Side-chain swaps in a nanobody modelled against a YolD-like protein

The starting design was a nanobody that sat with all three CDR loops against its target, a YolD-like family protein from Peribacillus. The binding results here all come from computation, as do the structures, and none was measured.

Target: MHTAMEFSSTVKFTVWKDGFDWEYTGMIHRLDPITNLIYLELEKEKGHIIKIKFQDIVSVEVNPTEGY

Starting nanobody: QVQLQESGGGLVQAGGSLRLSCAASGRTLGLLAMGWFRQAPGKEREFVAAIMLLGGITKYVDSVKGRFTISRDNSKNTVYLEMNSLKPEDTAVYYCGASNYGARYMENIEKYAYWGQGTQVTVSS

Numbering runs sequentially along each chain rather than by an antibody scheme. In CDR3, Asn100 and Gly102 made backbone-to-backbone hydrogen bonds with target Val60 and Val58, much as neighboring strands pair. Tyr101 rested on target Ser59, and Arg104 on target Trp16. In CDR1, Leu29 touched target Val62, while Leu32 lay against target Ser59 and Val60. Leu54 of CDR2 met target Phe54. Each round was built on the current lead, initially this design.

Round 1 made two swaps in CDR2, L54V and G55F. Leu54 had leaned on target Phe54, while Gly55 only grazed target Asn36 and Phe54. The pair was computed to be about neutral and was not kept. Val54 held its contact, and the Phe55 ring spread over target Pro33, Asn36, Ile38 and Phe54. Elsewhere, binder Met52 and Ile57 reached target Phe54 and Tyr101 reached target Val58, but Arg104 left target Trp16. More contact did not mean stronger predicted binding.

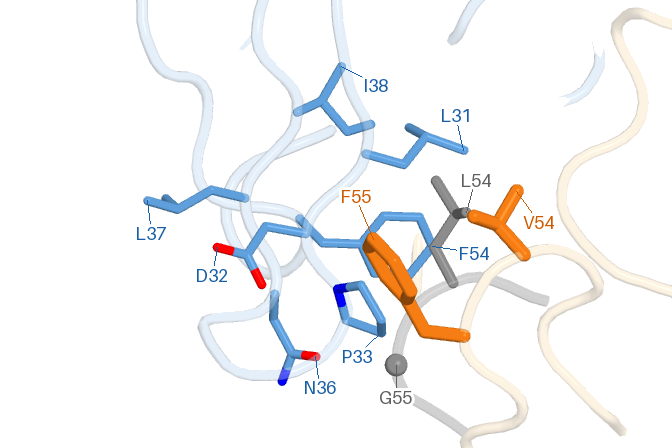
G55F and L54V near target Pro33, Asn36, Ile38 and Phe54, with old side chains gray, new ones orange and target residues blue. Only one of the repeated predictions is pictured each time, with dashes for its possible hydrogen bonds; the text follows the consensus of the predictions, so the two can differ.

Round 2 combined G30R and G102E. Gly30 had brushed target Val60 and Val62, and Gly102 was paired with the backbone of target Val58. The result was computed to be unfavorable. No reliable pose emerged, so I can only infer that a long, charged side chain fitted poorly at one or both of these sites beside target valines.

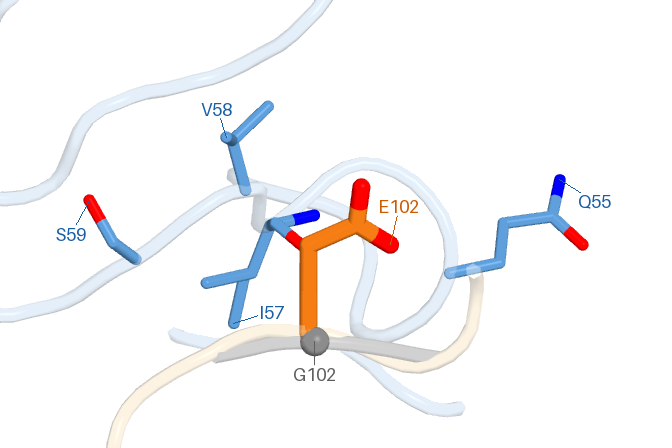
G102E, laid onto the earlier pose, beside target Ile57, Val58 and Ser59.

In round 3, Y101W, G102Y and R104G altered the CDR3 residues touching target Ser59, Val58 and Trp16, respectively. This set was computed to be unfavorable, and its placement was uncertain. Bulky rings may have crowded the backbone pairing, though losing the arginine could also have mattered.

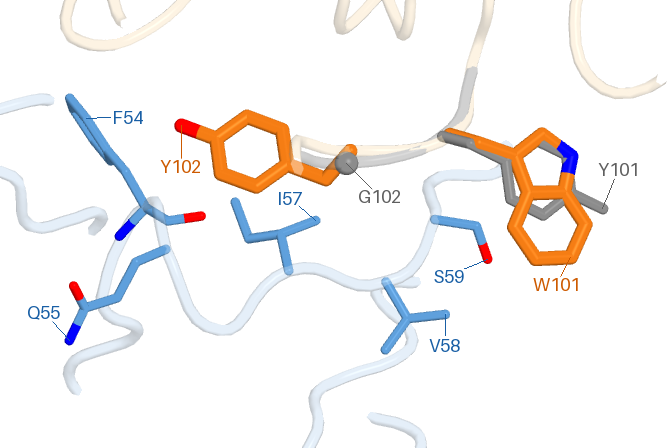
G102Y and Y101W, laid onto the earlier pose, near target Gln55, Val58 and Ser59.

Round 4 brought together G55F, A103P and R104H. Gly55 had barely met target Asn36 and Phe54, Ala103 had skimmed target Ile57, and Arg104 had rested on target Trp16. The combination was computed to be favorable and became the current lead. Phe55 covered target Leu31, Pro33, Asn36, Ile38 and Phe54, a largely nonpolar patch suited to a ring. Pro103 settled against target Phe54 and Gln55, and His104 hydrogen-bonded to that glutamine's backbone. The extra contacts of binder Met52, Ile57 and Tyr101 from round 1 returned. Proline may also have stiffened the loop, but no swap could be credited alone.

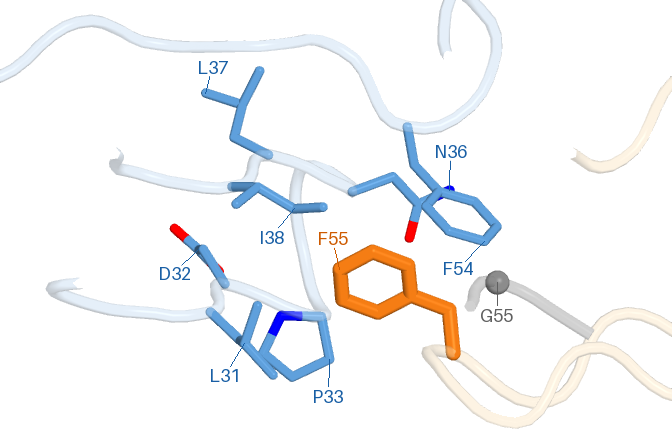
G55F beside target Leu31, Pro33, Asn36, Ile38 and Phe54.

Round 5 tried L54V, Y101I and Y105V. In the lead, Leu54 touched target Phe54, both tyrosines lay on target Val58, and Tyr101 also met target Ser59. The swaps were computed to be strongly unfavorable, leaving no dependable pose. Since Val54 had been tolerated in round 1, I suspect the loss of the tyrosines, whose broad rings can cover a strand better than short, branched side chains.

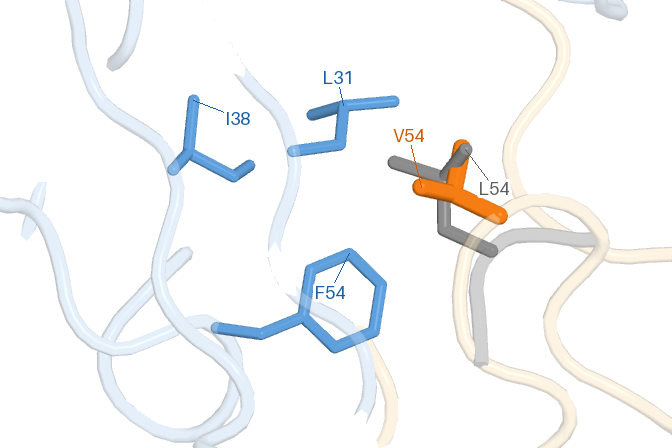
L54V near target Leu31, Ile38 and Phe54.

L29Y, N100W and Y105R made up round 6. Leu29 now nestled against target Met5, Glu6 and Val62, Asn100 bonded to the backbone of target Val60 through both main chain and side chain, and Tyr105 covered target Val58. Together they were computed to be very unfavorable. The complex could not be placed with confidence. Tyrosine may have been too large at 29, or arginine a poor partner for a valine.

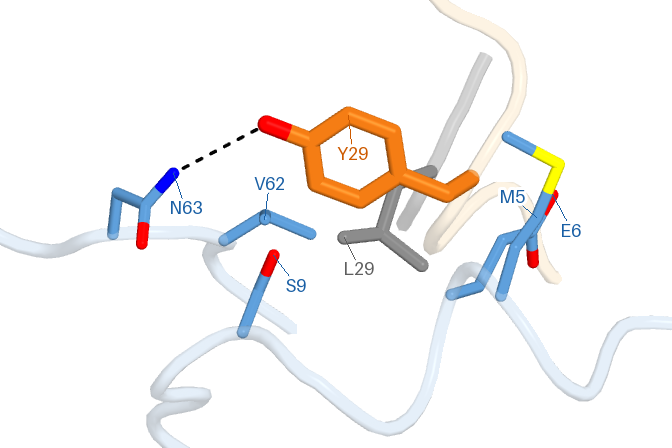
L29Y near target Met5, Glu6 and Val62.

Round 7 made the conservative swaps N100Q and Y105F, at the residues holding target Val60 and Val58. These were computed to be unfavorable. Phe105 still covered the valine and Gln100 kept the backbone pairing, but the side-chain hydrogen bond disappeared. The longer amide probably missed its partner, although the lost tyrosine hydroxyl might have contributed.

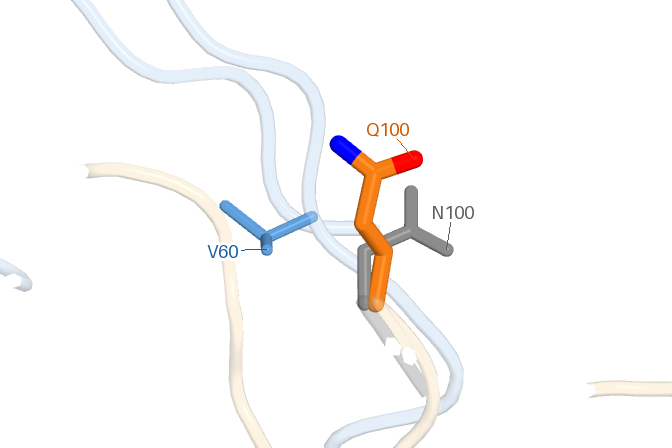
N100Q beside target Val60.

Round 8 paired G30I, at the glycine skimming target Val60 and Val62, with L54R, at the leucine on target Phe54. The outcome was computed to be sharply unfavorable, with no trustworthy pose. Arginine may have put a charge into a greasy spot, or position 30 may have had no room for a side chain.

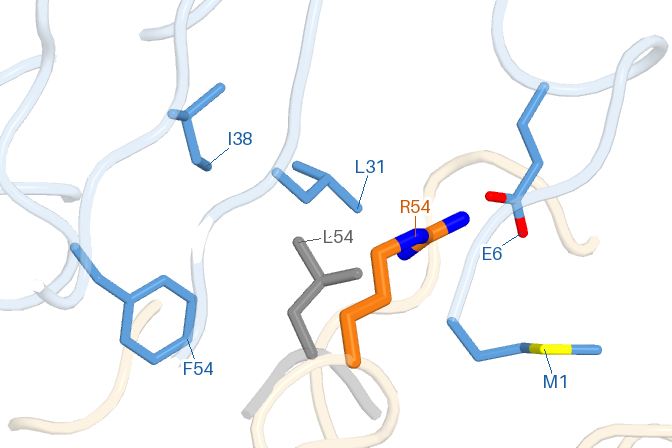
L54R near target Leu31, Ile38 and Phe54.

For round 9, L29T replaced the leucine on target Met5, Glu6 and Val62, and N100W replaced the asparagine bonded to target Val60. The change was computed to be roughly neutral, so the lead stayed. Thr29 only grazed target Val62. Trp100 kept the backbone pairing and lay against target Val60, perhaps making up for the lost side-chain bond. This tolerance suggested that L29Y or Y105R had been the larger problem in round 6.

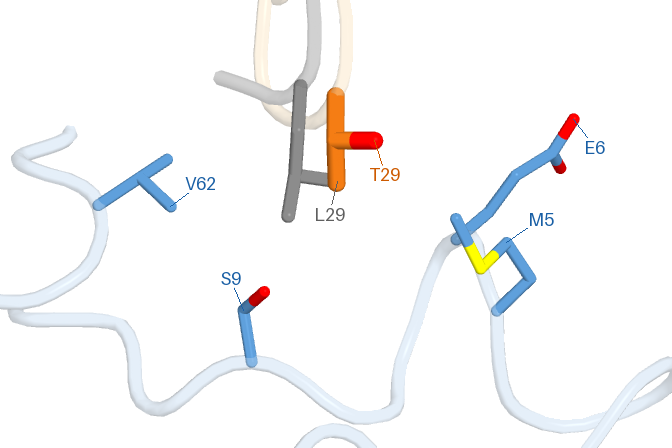
L29T near target Met5, Glu6 and Val62.

Round 10 tested P103F and Y105I, where the proline had met target Phe54 and Gln55 and the tyrosine had met target Val58. They were computed to be heavily unfavorable. With no convincing pose to inspect, either a crowded position 103 or the missing ring at 105 was a plausible cause.

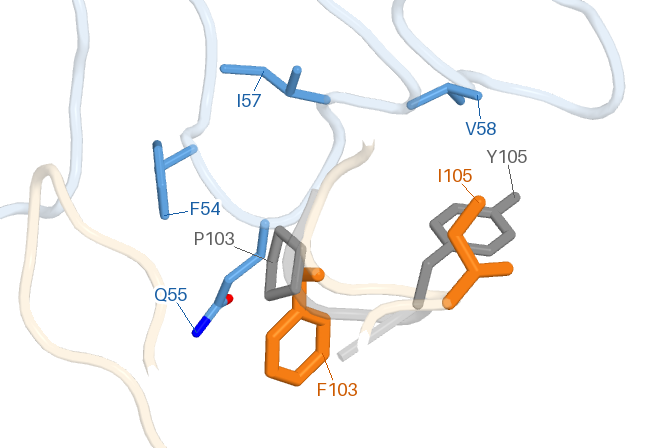
P103F and Y105I near target Phe54, Gln55 and Val58.

In round 11 the swaps were R27I and P103V. Arg27 of CDR1 had rested on target Tyr68, and Pro103 on target Phe54 and Gln55. This variant was computed to be strongly unfavorable. Ile27 made no lasting contact, and Val103 kept the glutamine but lost the phenylalanine. Each swap gave up an aromatic partner, so either could have been responsible.

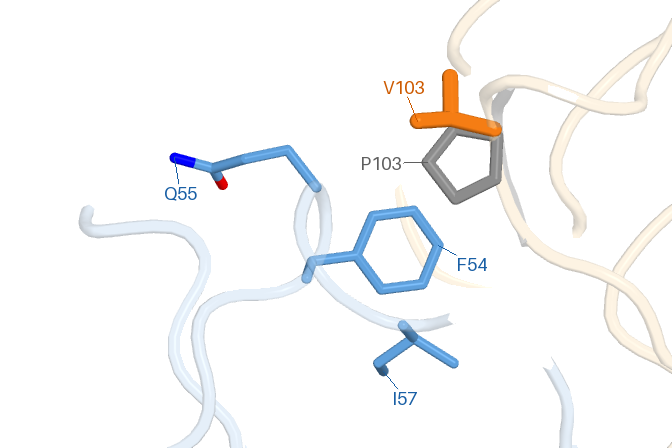
P103V beside target Phe54, Gln55 and Ile57.

Round 12 introduced L29M and Y101L. Leu29 had touched target Met5, Glu6 and Val62, and Tyr101 had spanned target Val58 and Ser59. The pair was computed to be unfavorable. Met29 kept all the leucine's partners, whereas Leu101 reached only the serine, which made the lost ring the likelier cause.

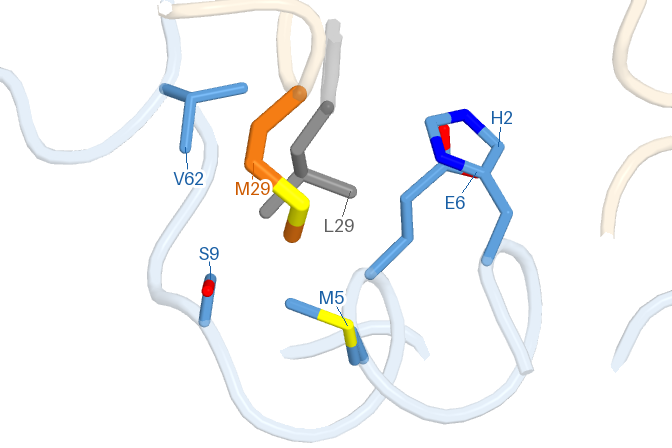
L29M near target Met5, Glu6 and Val62.

Round 13 changed the same leucine with L29I and added I57R, at the CDR2 residue lying on target Phe54. The effect was computed to be about neutral, and neither was kept. Ile29 held target Glu6 and Val62 but not Met5, and Arg57 found no steady partner. Both lost contacts were apparently dispensable.

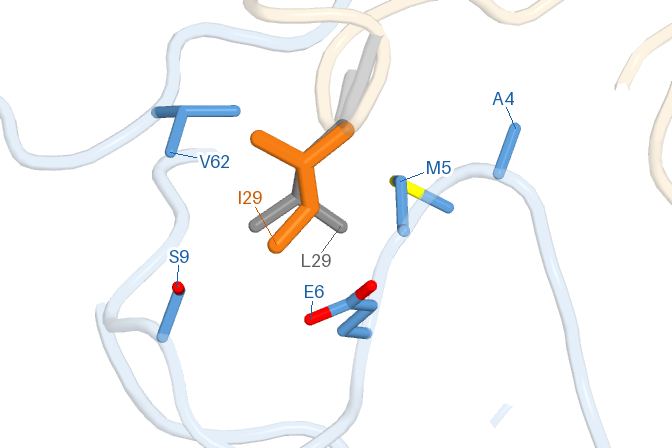
L29I near target Met5, Glu6 and Val62.

Round 14 combined I57E with I109A. Binder Ile57 had touched target Phe54, while Ile109 of CDR3 had no steady contact. These swaps were computed to be favorable and were carried into the current lead. Glu57 traded the nonpolar contact for a hydrogen bond with target Gln55, whose amide is a natural partner for a carboxylate. Ala109 stayed off the target, but an indirect effect on the loop could not be excluded.

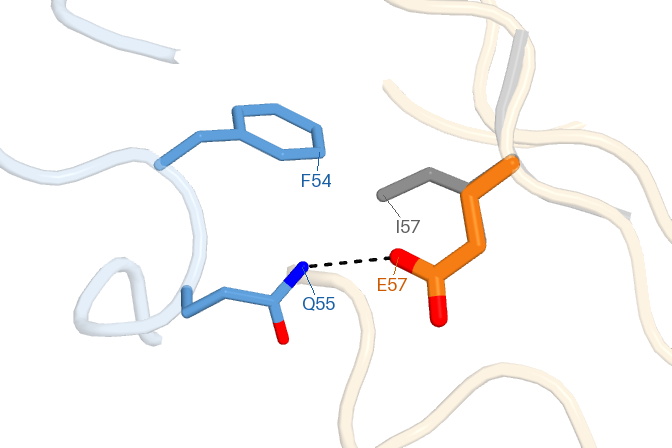
I57E beside target Phe54 and Gln55.

L32V and N100T followed in round 15. Both old residues engaged target Val60, the leucine by nonpolar contact and the asparagine by hydrogen bonds. The result was computed to be markedly unfavorable. Val32 still touched the valine and Thr100 kept the backbone pairing, but the side-chain bond vanished and binder Leu54 came away from target Phe54. The shorter, branched side chains may have seated the loops less well.

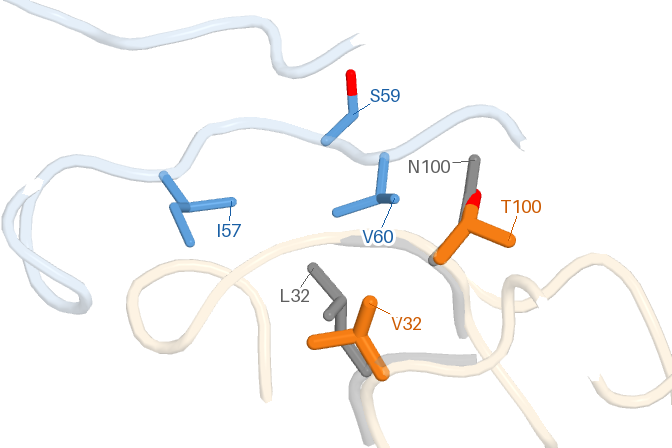
N100T and L32V near target Ser59 and Val60.

Round 16 restored two starting residues with F55G and H104R. Phe55 had covered target Leu31, Asp32, Pro33, Asn36, Ile38 and Phe54, and His104 had bonded to the backbone of target Gln55. The reversal was computed to be roughly neutral and was not adopted. The pose shifted, Gly55 and Arg104 barely reached the target, and binder Met52, Glu57 and Tyr101 lost their contacts with target Phe54, Gln55 and Val58, respectively. The contacts did not explain why so much loss cost so little.

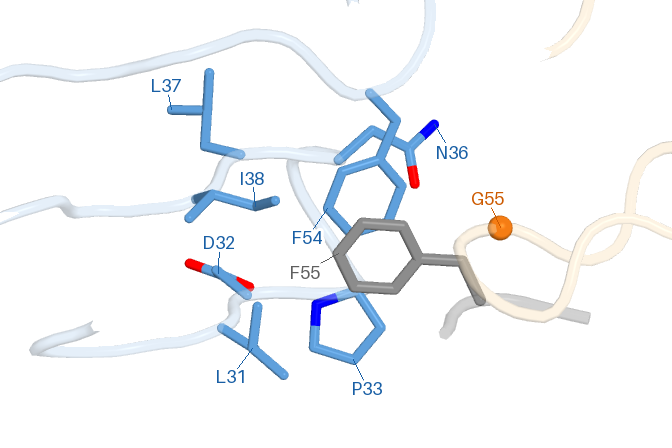
F55G beside target Leu31, Pro33, Asn36, Ile38 and Phe54.

Round 17 removed the same ring with F55G, alongside P103L at the proline on target Phe54 and Gln55. This pairing was computed to be unfavorable. The pose moved again, with Gly55 hardly in contact and Leu103 touching only the glutamine. Binder Leu32 gained target Ser59, but Met52 left target Phe54, and both Glu57 and His104 lost their bonds to target Gln55. Set beside round 16, this pointed toward the proline mattering.

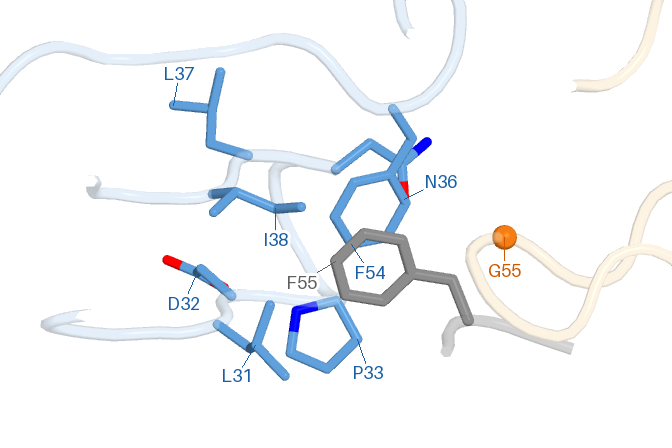
F55G near target Pro33, Asn36, Ile38 and Phe54.

Round 18 joined L54V, at the leucine on target Phe54, with S99G, at a CDR3 serine with no steady target contact. The pair was computed to be favorable and became the current lead. Val54 touched both target Leu31 and Phe54, while Gly99 stayed out of contact. Binder Leu29 gained target Ala4 and Leu32 gained target Ser59, although Glu57 lost its hydrogen bond. The smaller residues may have let the loops settle differently. L54V had brought no net gain in its earlier combinations, so any benefit may have depended on the glycine or other accumulated swaps.

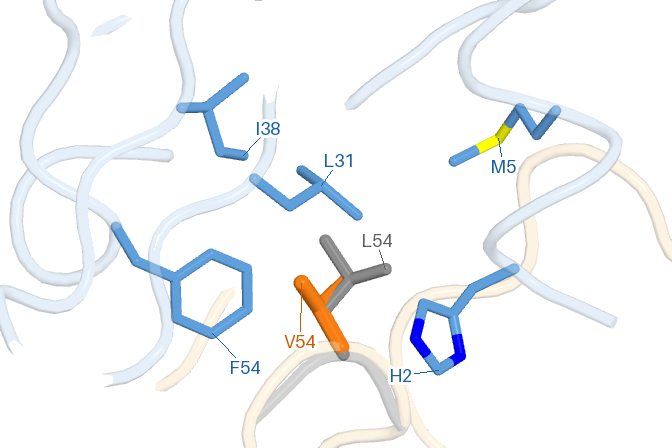
L54V near target Leu31, Ile38 and Phe54.

That design was the best overall, carrying L54V, G55F, I57E, S99G, A103P, R104H and I109A. It was computed to be far more favorable than the start, with moderate confidence in the predicted interface.

Final nanobody: QVQLQESGGGLVQAGGSLRLSCAASGRTLGLLAMGWFRQAPGKEREFVAAIMLVFGETKYVDSVKGRFTISRDNSKNTVYLEMNSLKPEDTAVYYCGAGNYGPHYMENAEKYAYWGQGTQVTVSS

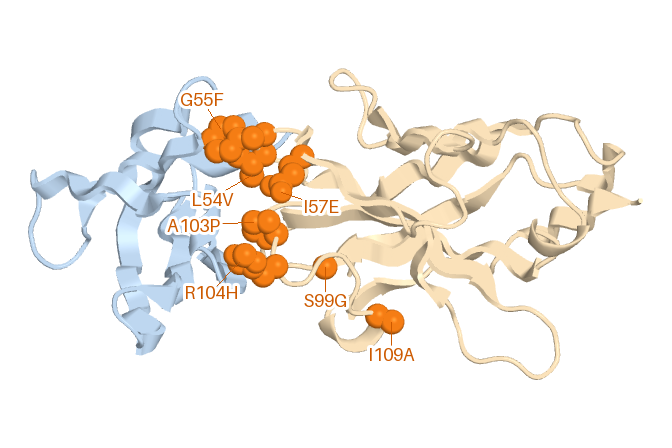
The final complex, with the target pale blue, the binder pale orange and side chains that differ from the start as orange spheres.

For this target, the predictions favored backbone pairing with target Val58 and Val60, supplied by binder Gly102 and Asn100. Position 100 did best with asparagine's extra hydrogen bond or tryptophan's packing, while variants with glutamine or threonine fell behind. The predictions also favored tyrosines at binder 101 and 105 over target Val58, Leu32 against target Ser59 and Val60, and Pro103 against target Phe54 and Gln55.

The patch around target Leu31, Ile38 and Phe54 suited nonpolar residues, here binder Met52, Val54 and Phe55, although Phe55 and His104 could be reverted together at little predicted cost. Binder 29, near target Met5 and Val62, accepted modest side chains, and binder 57 accepted either charge.

The predictions argued against adding bulk at binder Gly30 or Gly102, putting arginine at 54 or tyrosine at 29, or replacing Arg27, Pro103 or either CDR3 contact tyrosine. All of those swaps came in combinations, so each warning is an inference.